# Side-chain changes in a minibinder against a Bacteroidota cupin type-2 domain-containing protein

Target sequence: MKHLILIPCILFSMLANAQLRQPMEEITEPADLETIKVQKLYEDSLNTTYVIWVRTEVPKHYHAEHTETIYVLEGIGLMTLGDQVFNIVSGDLLVVPFGTPHSVKTMSKDPLKVISVQSPFFDGSDRIPVK

Starting binder sequence: MTKEEKEEDYAEKIAMLLGSMLPQVPSASRFRKFAKTIKKMLRALRDSDSPKIKKKYKKYAKKFVKLTKYFKKKFKESDDQDYFDSVIKEFQ

Folding the sequences together gives this model.
Amino acid sequence: MKHLILIPCILFSMLANAQLRQPMEEITEPADLETIKVQKLYEDSLNTTYVIWVRTEVPKHYHAEHTETIYVLEGIGLMTLGDQVFNIVSGDLLVVPFGTPHSVKTMSKDPLKVISVQSPFFDGSDRIPVK
Amino acid sequence: MTKEEKEEDYAEKIAMLLGSMLPQVPSASRFRKFAKTIKKMLRALRDSDSPKIKKKYKKYAKKFVKLTKYFKKKFKESDDQDYFDSVIKEFQ
């Protein structure tokens, strides 16, 4: 009896967390956002997909074994990607190849909001700081 | 951060965006994306209690209006003329 009750609760929780269609305009920044918030939207063995809010900056780093695709939903950033420097705005798509140093500084009053897709599966540990 | 430190940060960001926009704005649509945040930050400077910050507001609002007039002319064929005019009216 205890096992049957637990099974429905687990399935409901998994379905709530694994929404395959999400209206991104309804996913809003956390009330206590001070610097950056990373929220996982989906994952499997082939990718990990996040929404990320950047109020301040993401310091320079690279991913040794992941390619990161970034789609800008809201705000403006100053992007350093390899040896290039440019602004990013909503509707921009960026590809960060593995091993490529990159950083972003938020240039808008509201946080930079992006979709980030890491390929393959990403547990957060493949983030190598650069000076 | 204090209120004035945040306002100084906005002023710096406005200056950087205004200084770099020209080669990065190929369309009225892209202009609107830069303008959205510049307007918000300028309004914050305009509402400041600091005379130093209000002086920066006047400087950057004037530069933003000048740049907006340039893009209004550059994109005169687009359906965005009322938008350009609204920016000029607000910050002139």
């Amino acid at each position: 009896m205890k096992h049957l009750i637990l099974i429905p609760c687990i399935l409901f929780s998994m379905l709530a967390n694994a929404q395959l269609r999400q209206p991104m305009e309804e996913i809003t920044e956390p009330a206590d956002l001070e610097t950056i918030k990373v929220q996982k939207l989906y994952e499997d063995s082939l990718n990990t997909t996040y929404v990320i809010w950047v109020r301040t900056e993401v310091p320079k780093h690279y991913h040794a074994e992941h390619t990161e695709t970034i789609y800008v939903l809201e705000g403006i950033g100053l992007m350093t990607l390899g040896d290039q420097v440019f602004n990013i705005v909503s509707g921009d798509l960026l590809v960060v190849p593995f091993g490529t140093p990159h950083s972003v500084k938020t240039m808008s009053k509201d946080p930079l909001k992006v979709i980030s897709v890491q390929s393959p599966f990403f547990d957060g540990s493949d983030r190598i700081p650069v000076k | 951060m204090t209120k004035e430190e945040k306002e100084e940060d906005y002023a710096e960001k406005i200056a950087m965006l205004l200084g770099s926009m020209l080669p990065q704005v190929p369309s009225a649509s892209r202009f609107r994306k830069f303008a959205k945040t510049i307007k918000k930050m300028l309004r914050a400077l305009r509402d400041s209690d600091s005379p130093k910050i209000k002086k920066k507001y006047k400087k950057y609002a004037k530069k933003f209006v000048k740049l907006t007039k340039y893009f209004k002319k550059k994109f005169k064929e687009s359906d965005d003329q009322d938008y350009f005019d609204s920016v000029i009216k607000e910050f002139q």

All structures and binding outcomes described here are computed predictions, not experimental measurements.

## Helix 1 and the following loop

The first mutant combines K13D and L17E in binder helix 1. K13 hydrogen-bonds to the backbone of target T106, and both residues rest against target M107. The predicted affinity conferred by the pair falls far below that of the parent sequence, meaning the best design so far. No reliable bound arrangement emerges. Acidic side chains probably suit the nonpolar methionine poorly, although the two effects cannot be separated.

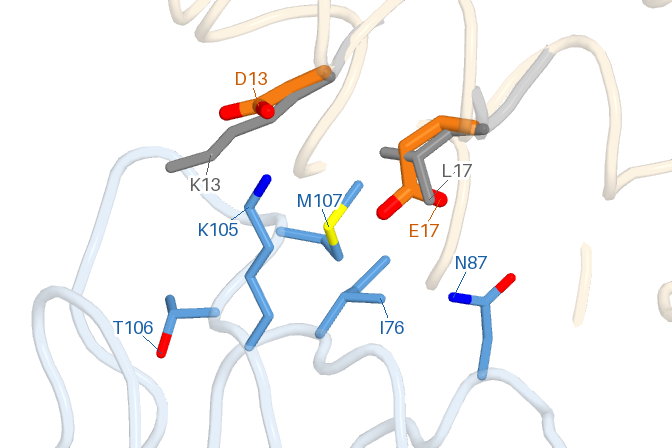
K13D and L17E laid onto the parent's pose near target T106 and M107, with old side chains gray, new ones orange and target residues blue. Dashes in these pictures mark polar contacts in a single prediction; the description keeps to bonds found in a majority of the models.

K13F alone puts an aromatic ring in place of the lysine that contacts target T106 and M107. This form of the binder is predicted to grip the target far less tightly. Its position on the target becomes uncertain. Phenylalanine offers nonpolar surface but cannot donate a side-chain hydrogen bond, which suggests that covering M107 is not enough.

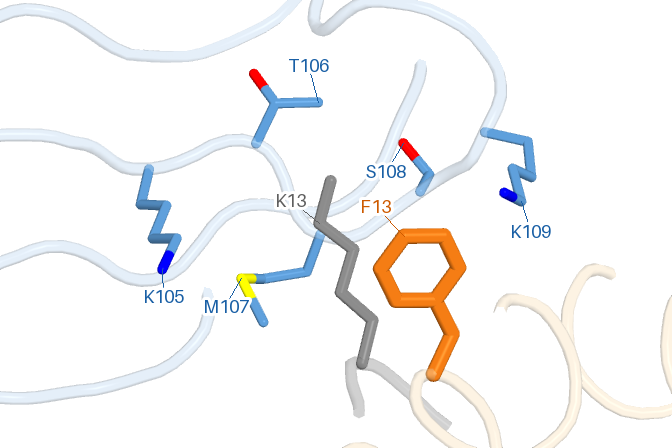
K13F beside target residues K105 to K109.

The next mutant pairs Q24Y with F34H. Q24, in a binder loop, hydrogen-bonds to both the backbone and side chain of target N87, while F34 in helix 2 lies against target I76, N87 and V89. The pair is strongly unfavorable for predicted binding, and the complex cannot be modelled with confidence. A bulky tyrosine may disrupt the hydrogen bonds, histidine may be too polar for its surroundings, or both.

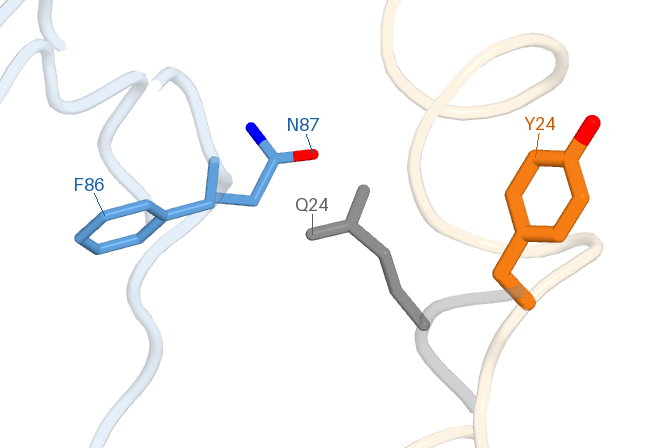
Q24Y laid onto the parent's pose, next to target F86 and N87.

## Around target K109

M41I introduces a branched side chain in helix 2, where the methionine leans on target K109. The variant roughly keeps its predicted affinity and is not retained. Isoleucine also meets K109, apparently an adequate substitute, although binder T37 loses its hydrogen bond to the K109 backbone and binder K40 loses its packing against that lysine.

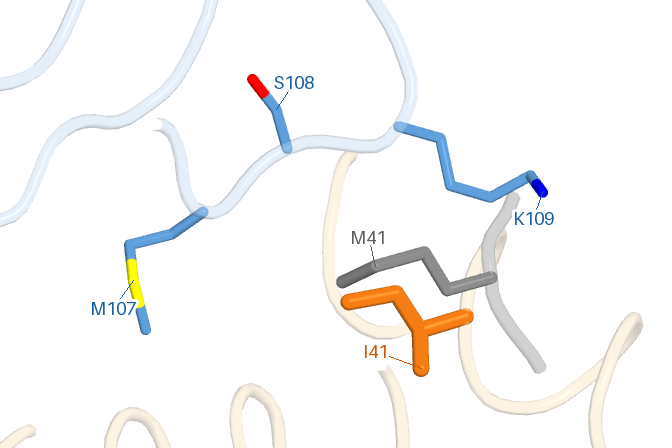
M41I with target M107, S108 and K109.

Y10S shortens a helix 1 residue whose ring also touches target K109. The predicted affinity conferred by Y10S trails that of the parent sequence. Serine makes no lasting target contact, and the same T37 and K40 contacts disappear. Since M41I tolerates those secondary losses, removal of the ring is the likelier cause.

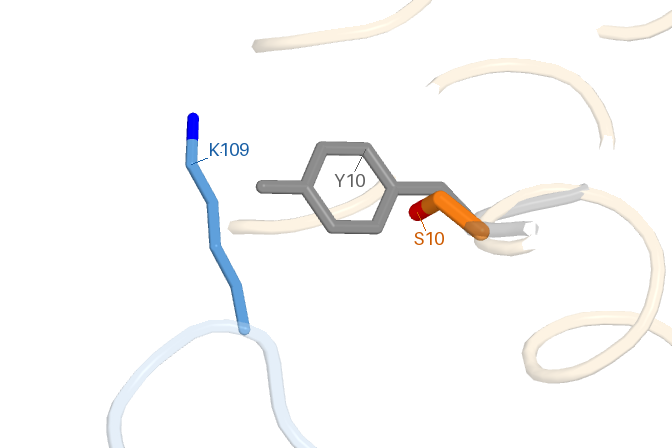
Y10S and target K109.

M41F replaces the methionine against target K109 with an aromatic residue. The M41F form is predicted to grip the target more tightly and becomes the parent sequence. F41 spreads over target M107, S108 and K109, while binder T37 again loses its hydrogen bond. A broad, flat ring probably covers this loop better than methionine or isoleucine does.

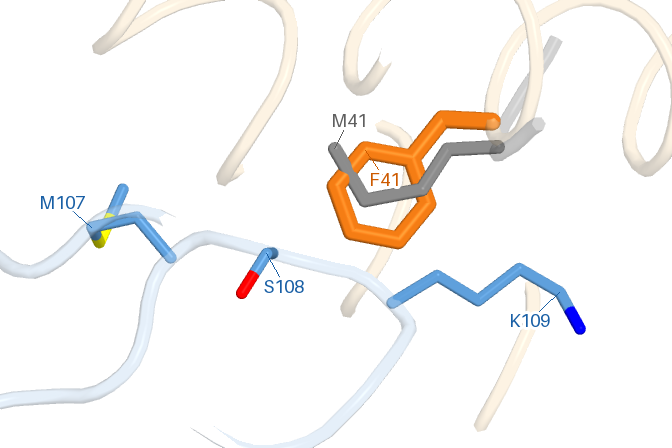
M41F alongside target M107, S108 and K109.

T37V exchanges a hydroxyl for a methyl group on a helix 2 residue that now touches target I76 and S108. The change is unfavorable for predicted binding. Valine touches the same residues, and the threonine's hydrogen bond is already absent in the parent, so the contacts do not explain the decline.

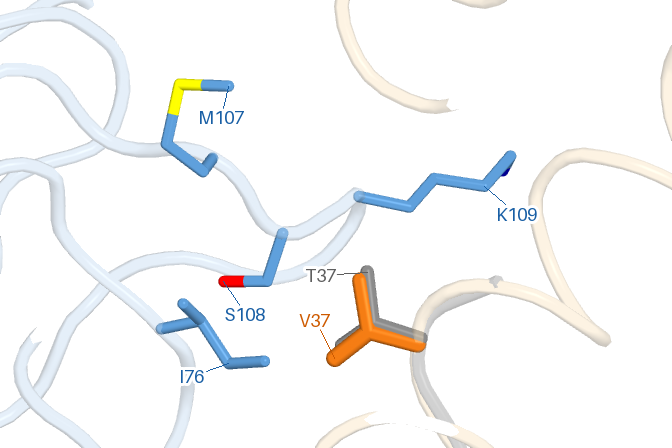
T37V among target I76, M107, S108 and K109.

## Helix 3 and the binder loops

P51E alters a helix 3 position that has no persistent contact with the target. The variant keeps about the same predicted affinity and is not carried forward. Glutamate likewise stays clear of the target, which probably accounts for the lack of effect.

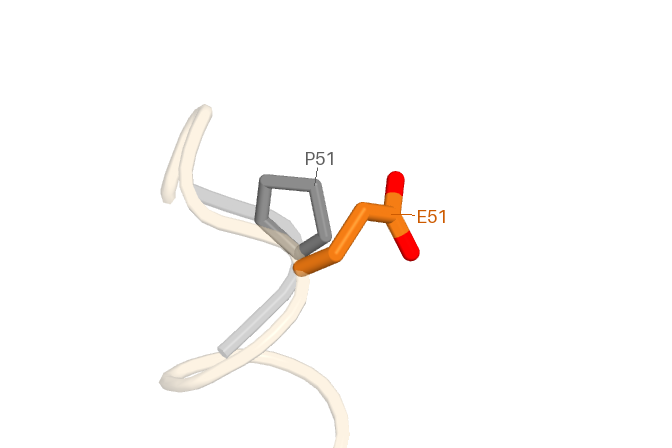
P51E, with no target residue near enough to be drawn.

T2S and Q24E are introduced together. T2 lies near the binder's N terminus with no steady target contact, whereas Q24 hydrogen-bonds to target N87. The predicted affinity conferred by the pair exceeds that of the parent sequence, and both changes are kept. S2 remains off the interface, and E24 reproduces the glutamine's contacts. A carboxylate may accept hydrogen bonds from N87 more strongly, but neither change is tested alone.

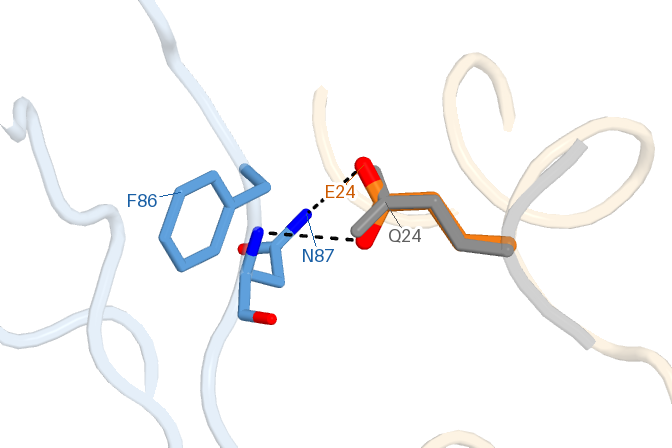
Q24E beside target F86 and N87.

## Along helices 1 and 2

R30K and K40Y alter helix 2 residues that form salt bridges with target D92 and D110, respectively. This form is predicted to grip the target far less tightly. K30 preserves its bridge and touches target V89, but Y40 gives up D110 and lies against target K109. Binder K33 gains a hydrogen bond to target S90, while binder Y10, T37 and F41 lose contact with target K109, I76 and S108, respectively. The bulky tyrosine may unsettle nearby packing, though R30K could also contribute.

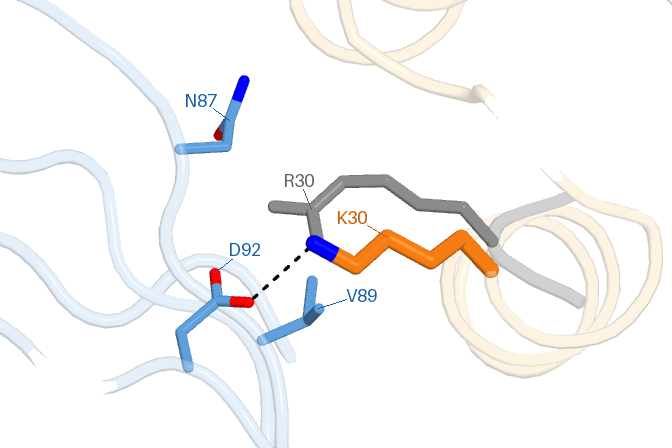
R30K with target N87, V89 and D92.

K13A and F34L reduce the size of the lysine at target T106 and M107 and of the phenylalanine now against target N87 and V89. Together they are strongly unfavorable for predicted binding. A13 loses the hydrogen bond and only grazes M107, whereas L34 keeps the ring's partners and adds target I76. Binder E24 loses its hydrogen bonds to N87, and binder R30 bonds there instead. The interface appears to shift, and either change could be responsible.

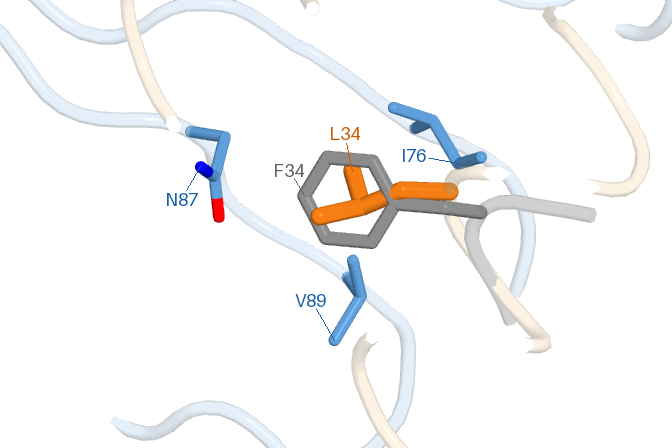
F34L near target I76, N87 and V89.

The next mutant carries S20T and K40H. S20 in helix 1 hydrogen-bonds to target N87, and K40 pairs with target D110. The variant roughly keeps its predicted affinity, and the parent sequence stands. T20 retains the hydrogen bond, presumably because it too has a hydroxyl. H40 trades the salt bridge for packing and a hydrogen bond with target K109, amid some reshuffling of nonpolar contacts. The D110 bridge therefore seems replaceable, at least in this combination.

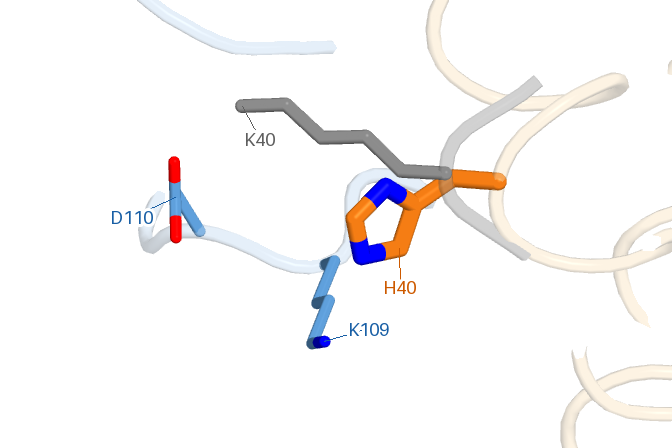
K40H next to target K109 and D110.

K13M replaces the lysine at target T106 and M107 with an uncharged chain of similar length, while F34Y adds a hydroxyl to the ring against target N87 and V89. The predicted affinity conferred by the pair trails that of the parent sequence by a wide margin. No dependable binding position is found. Losing the lysine's amino group might suffice, as K13F suggests, so the effect of tyrosine remains unknown.

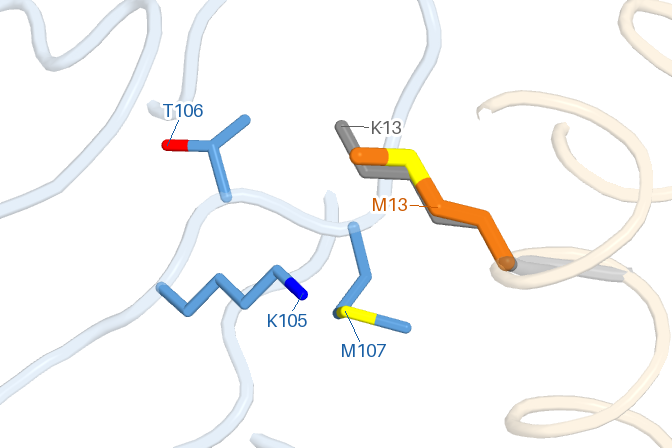
K13M laid onto the parent's pose beside target K105, T106 and M107.

K33M changes a helix 2 lysine that rests on target V89 and hydrogen-bonds to the backbone of target S90. The K33M form is predicted to grip the target less tightly. Methionine preserves the V89 contact but not the hydrogen bond, implying that the lysine's polar tip contributes beyond its hydrocarbon stem.

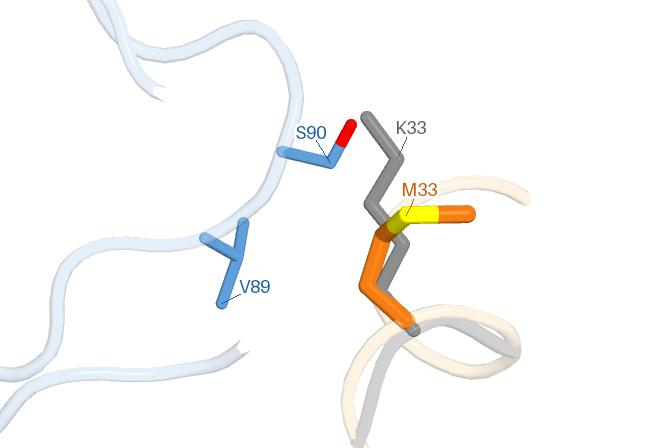
K33M with target V89 and S90.

## The target loop from M107 to K109

A44D places an acid in helix 2, where the alanine only brushes target K109. The change is favorable for predicted binding and joins the parent sequence. D44 forms a salt bridge with K109, while binder Y10 ceases to touch it. Pairing with the lysine's positive charge probably outweighs the lost ring contact.

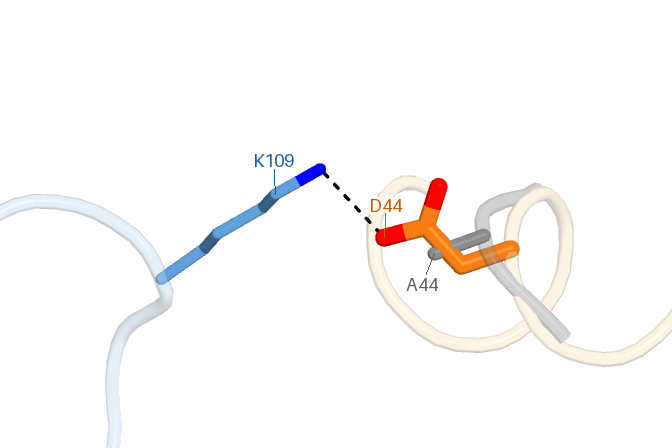
A44D and target K109.

F41Y adds a hydroxyl to the ring covering target M107, S108 and K109. The variant keeps about the same predicted affinity, so F41 stays. Tyrosine hydrogen-bonds to the backbone of this loop and still lies against M107 and K109. The cost of stripping water from these polar groups may offset the new bonds, leaving the ring as the useful feature.

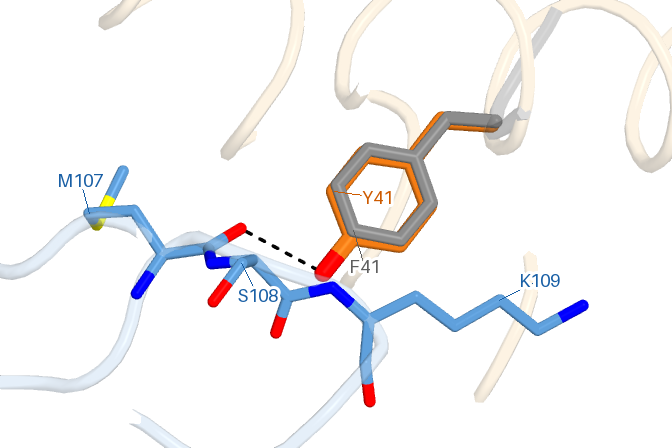
F41Y against target M107, S108 and K109.

## The target surface around N87 and M107

L17M and E24L alter the leucine now touching target I76 and M107 and the glutamate hydrogen-bonded to target N87. The predicted affinity conferred by the pair lies far below that of the parent sequence. M17 scarcely reaches M107, and L24 has no stable target contact. Binder S20 also loses its bond to N87 and binder F41 leaves M107, while binder M21 meets target L78, N87 and M107. Losing the hydrogen bonds to N87 is a plausible cause, though L17M may share responsibility.

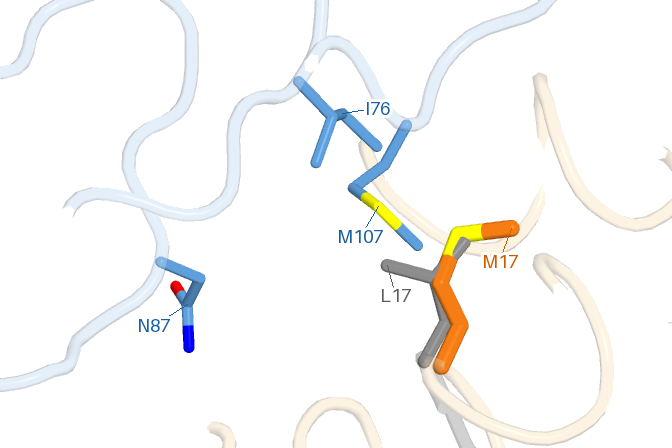
L17M near target I76, N87 and M107.

K13E reverses the charge of the residue contacting target T106 and M107. This form is predicted to grip the target far less tightly. E13 still lies against M107 but makes no hydrogen bond to T106, and binder R30 loses contact with target V89. A backbone carbonyl needs a donor, which lysine supplies and every replacement tried here lacks, so that bond is probably central.

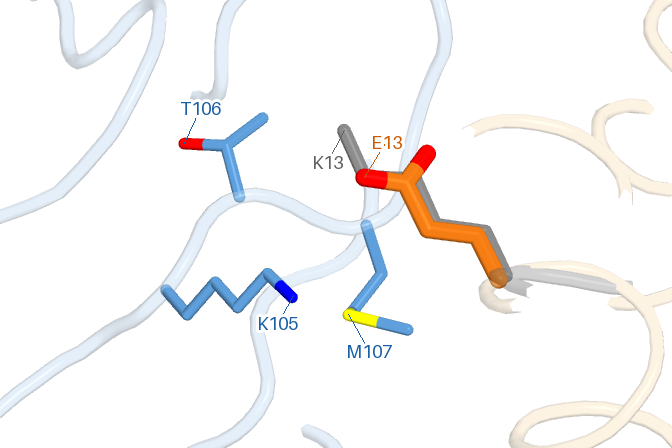
K13E beside target K105, T106 and M107.

F34T substitutes a small polar residue for the ring against target N87 and V89. It is strongly unfavorable for predicted binding. T34 makes only glancing contact with target I76 and V89, and a new hydrogen bond from binder R30 to the N87 backbone does not compensate. Threonine probably leaves this largely nonpolar patch underfilled.

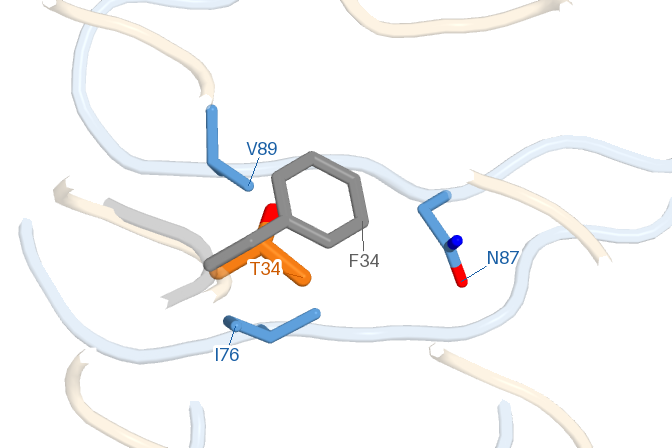
F34T with target I76, N87 and V89.

## The resulting design

The best design carries T2S, Q24E, M41F and A44D. It is predicted to bind far better than the starting binder, with a confidently modelled interface.

Final binder sequence: MSKEEKEEDYAEKIAMLLGSMLPEVPSASRFRKFAKTIKKFLRDLRDSDSPKIKKKYKKYAKKFVKLTKYFKKKFKESDDQDYFDSVIKEFQ

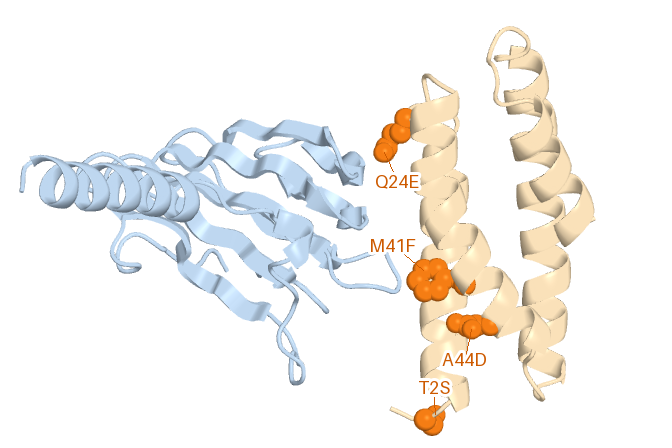
The final complex, with the target pale blue, the binder pale orange and side chains that differ from the start as orange spheres.

## What the target wants from a binder

The predictions favor lysine at binder position 13, reaching across target M107 to the T106 backbone, and phenylalanine at 34, against target N87 and V89. Acidic or aromatic residues at 13 and a small polar residue at 34 each carry a large predicted penalty. The other replacements at these positions also fare poorly, but only in paired changes.

At the target's M107–K109 loop, the predictions favor an aromatic ring at binder position 41, either phenylalanine or tyrosine, and aspartate at 44 to pair with K109. Target N87 appears to prefer hydrogen-bonding partners: serine or threonine at binder position 20 and glutamate or glutamine at 24. Binder M16 and L17 provide nonpolar cover for M107, while binder R30 and K40 pair with target D92 and D110, although histidine appears tolerable at 40.

Replacing the polar groups of binder K33 or T37 with nonpolar ones lowers predicted affinity, as does shortening Y10 to serine in the starting design. Extra contacts alone are no assurance of improvement: the predictions favor side chains that cover the target's nonpolar surface while keeping the hydrogen bonds to its T106, N87 and S90.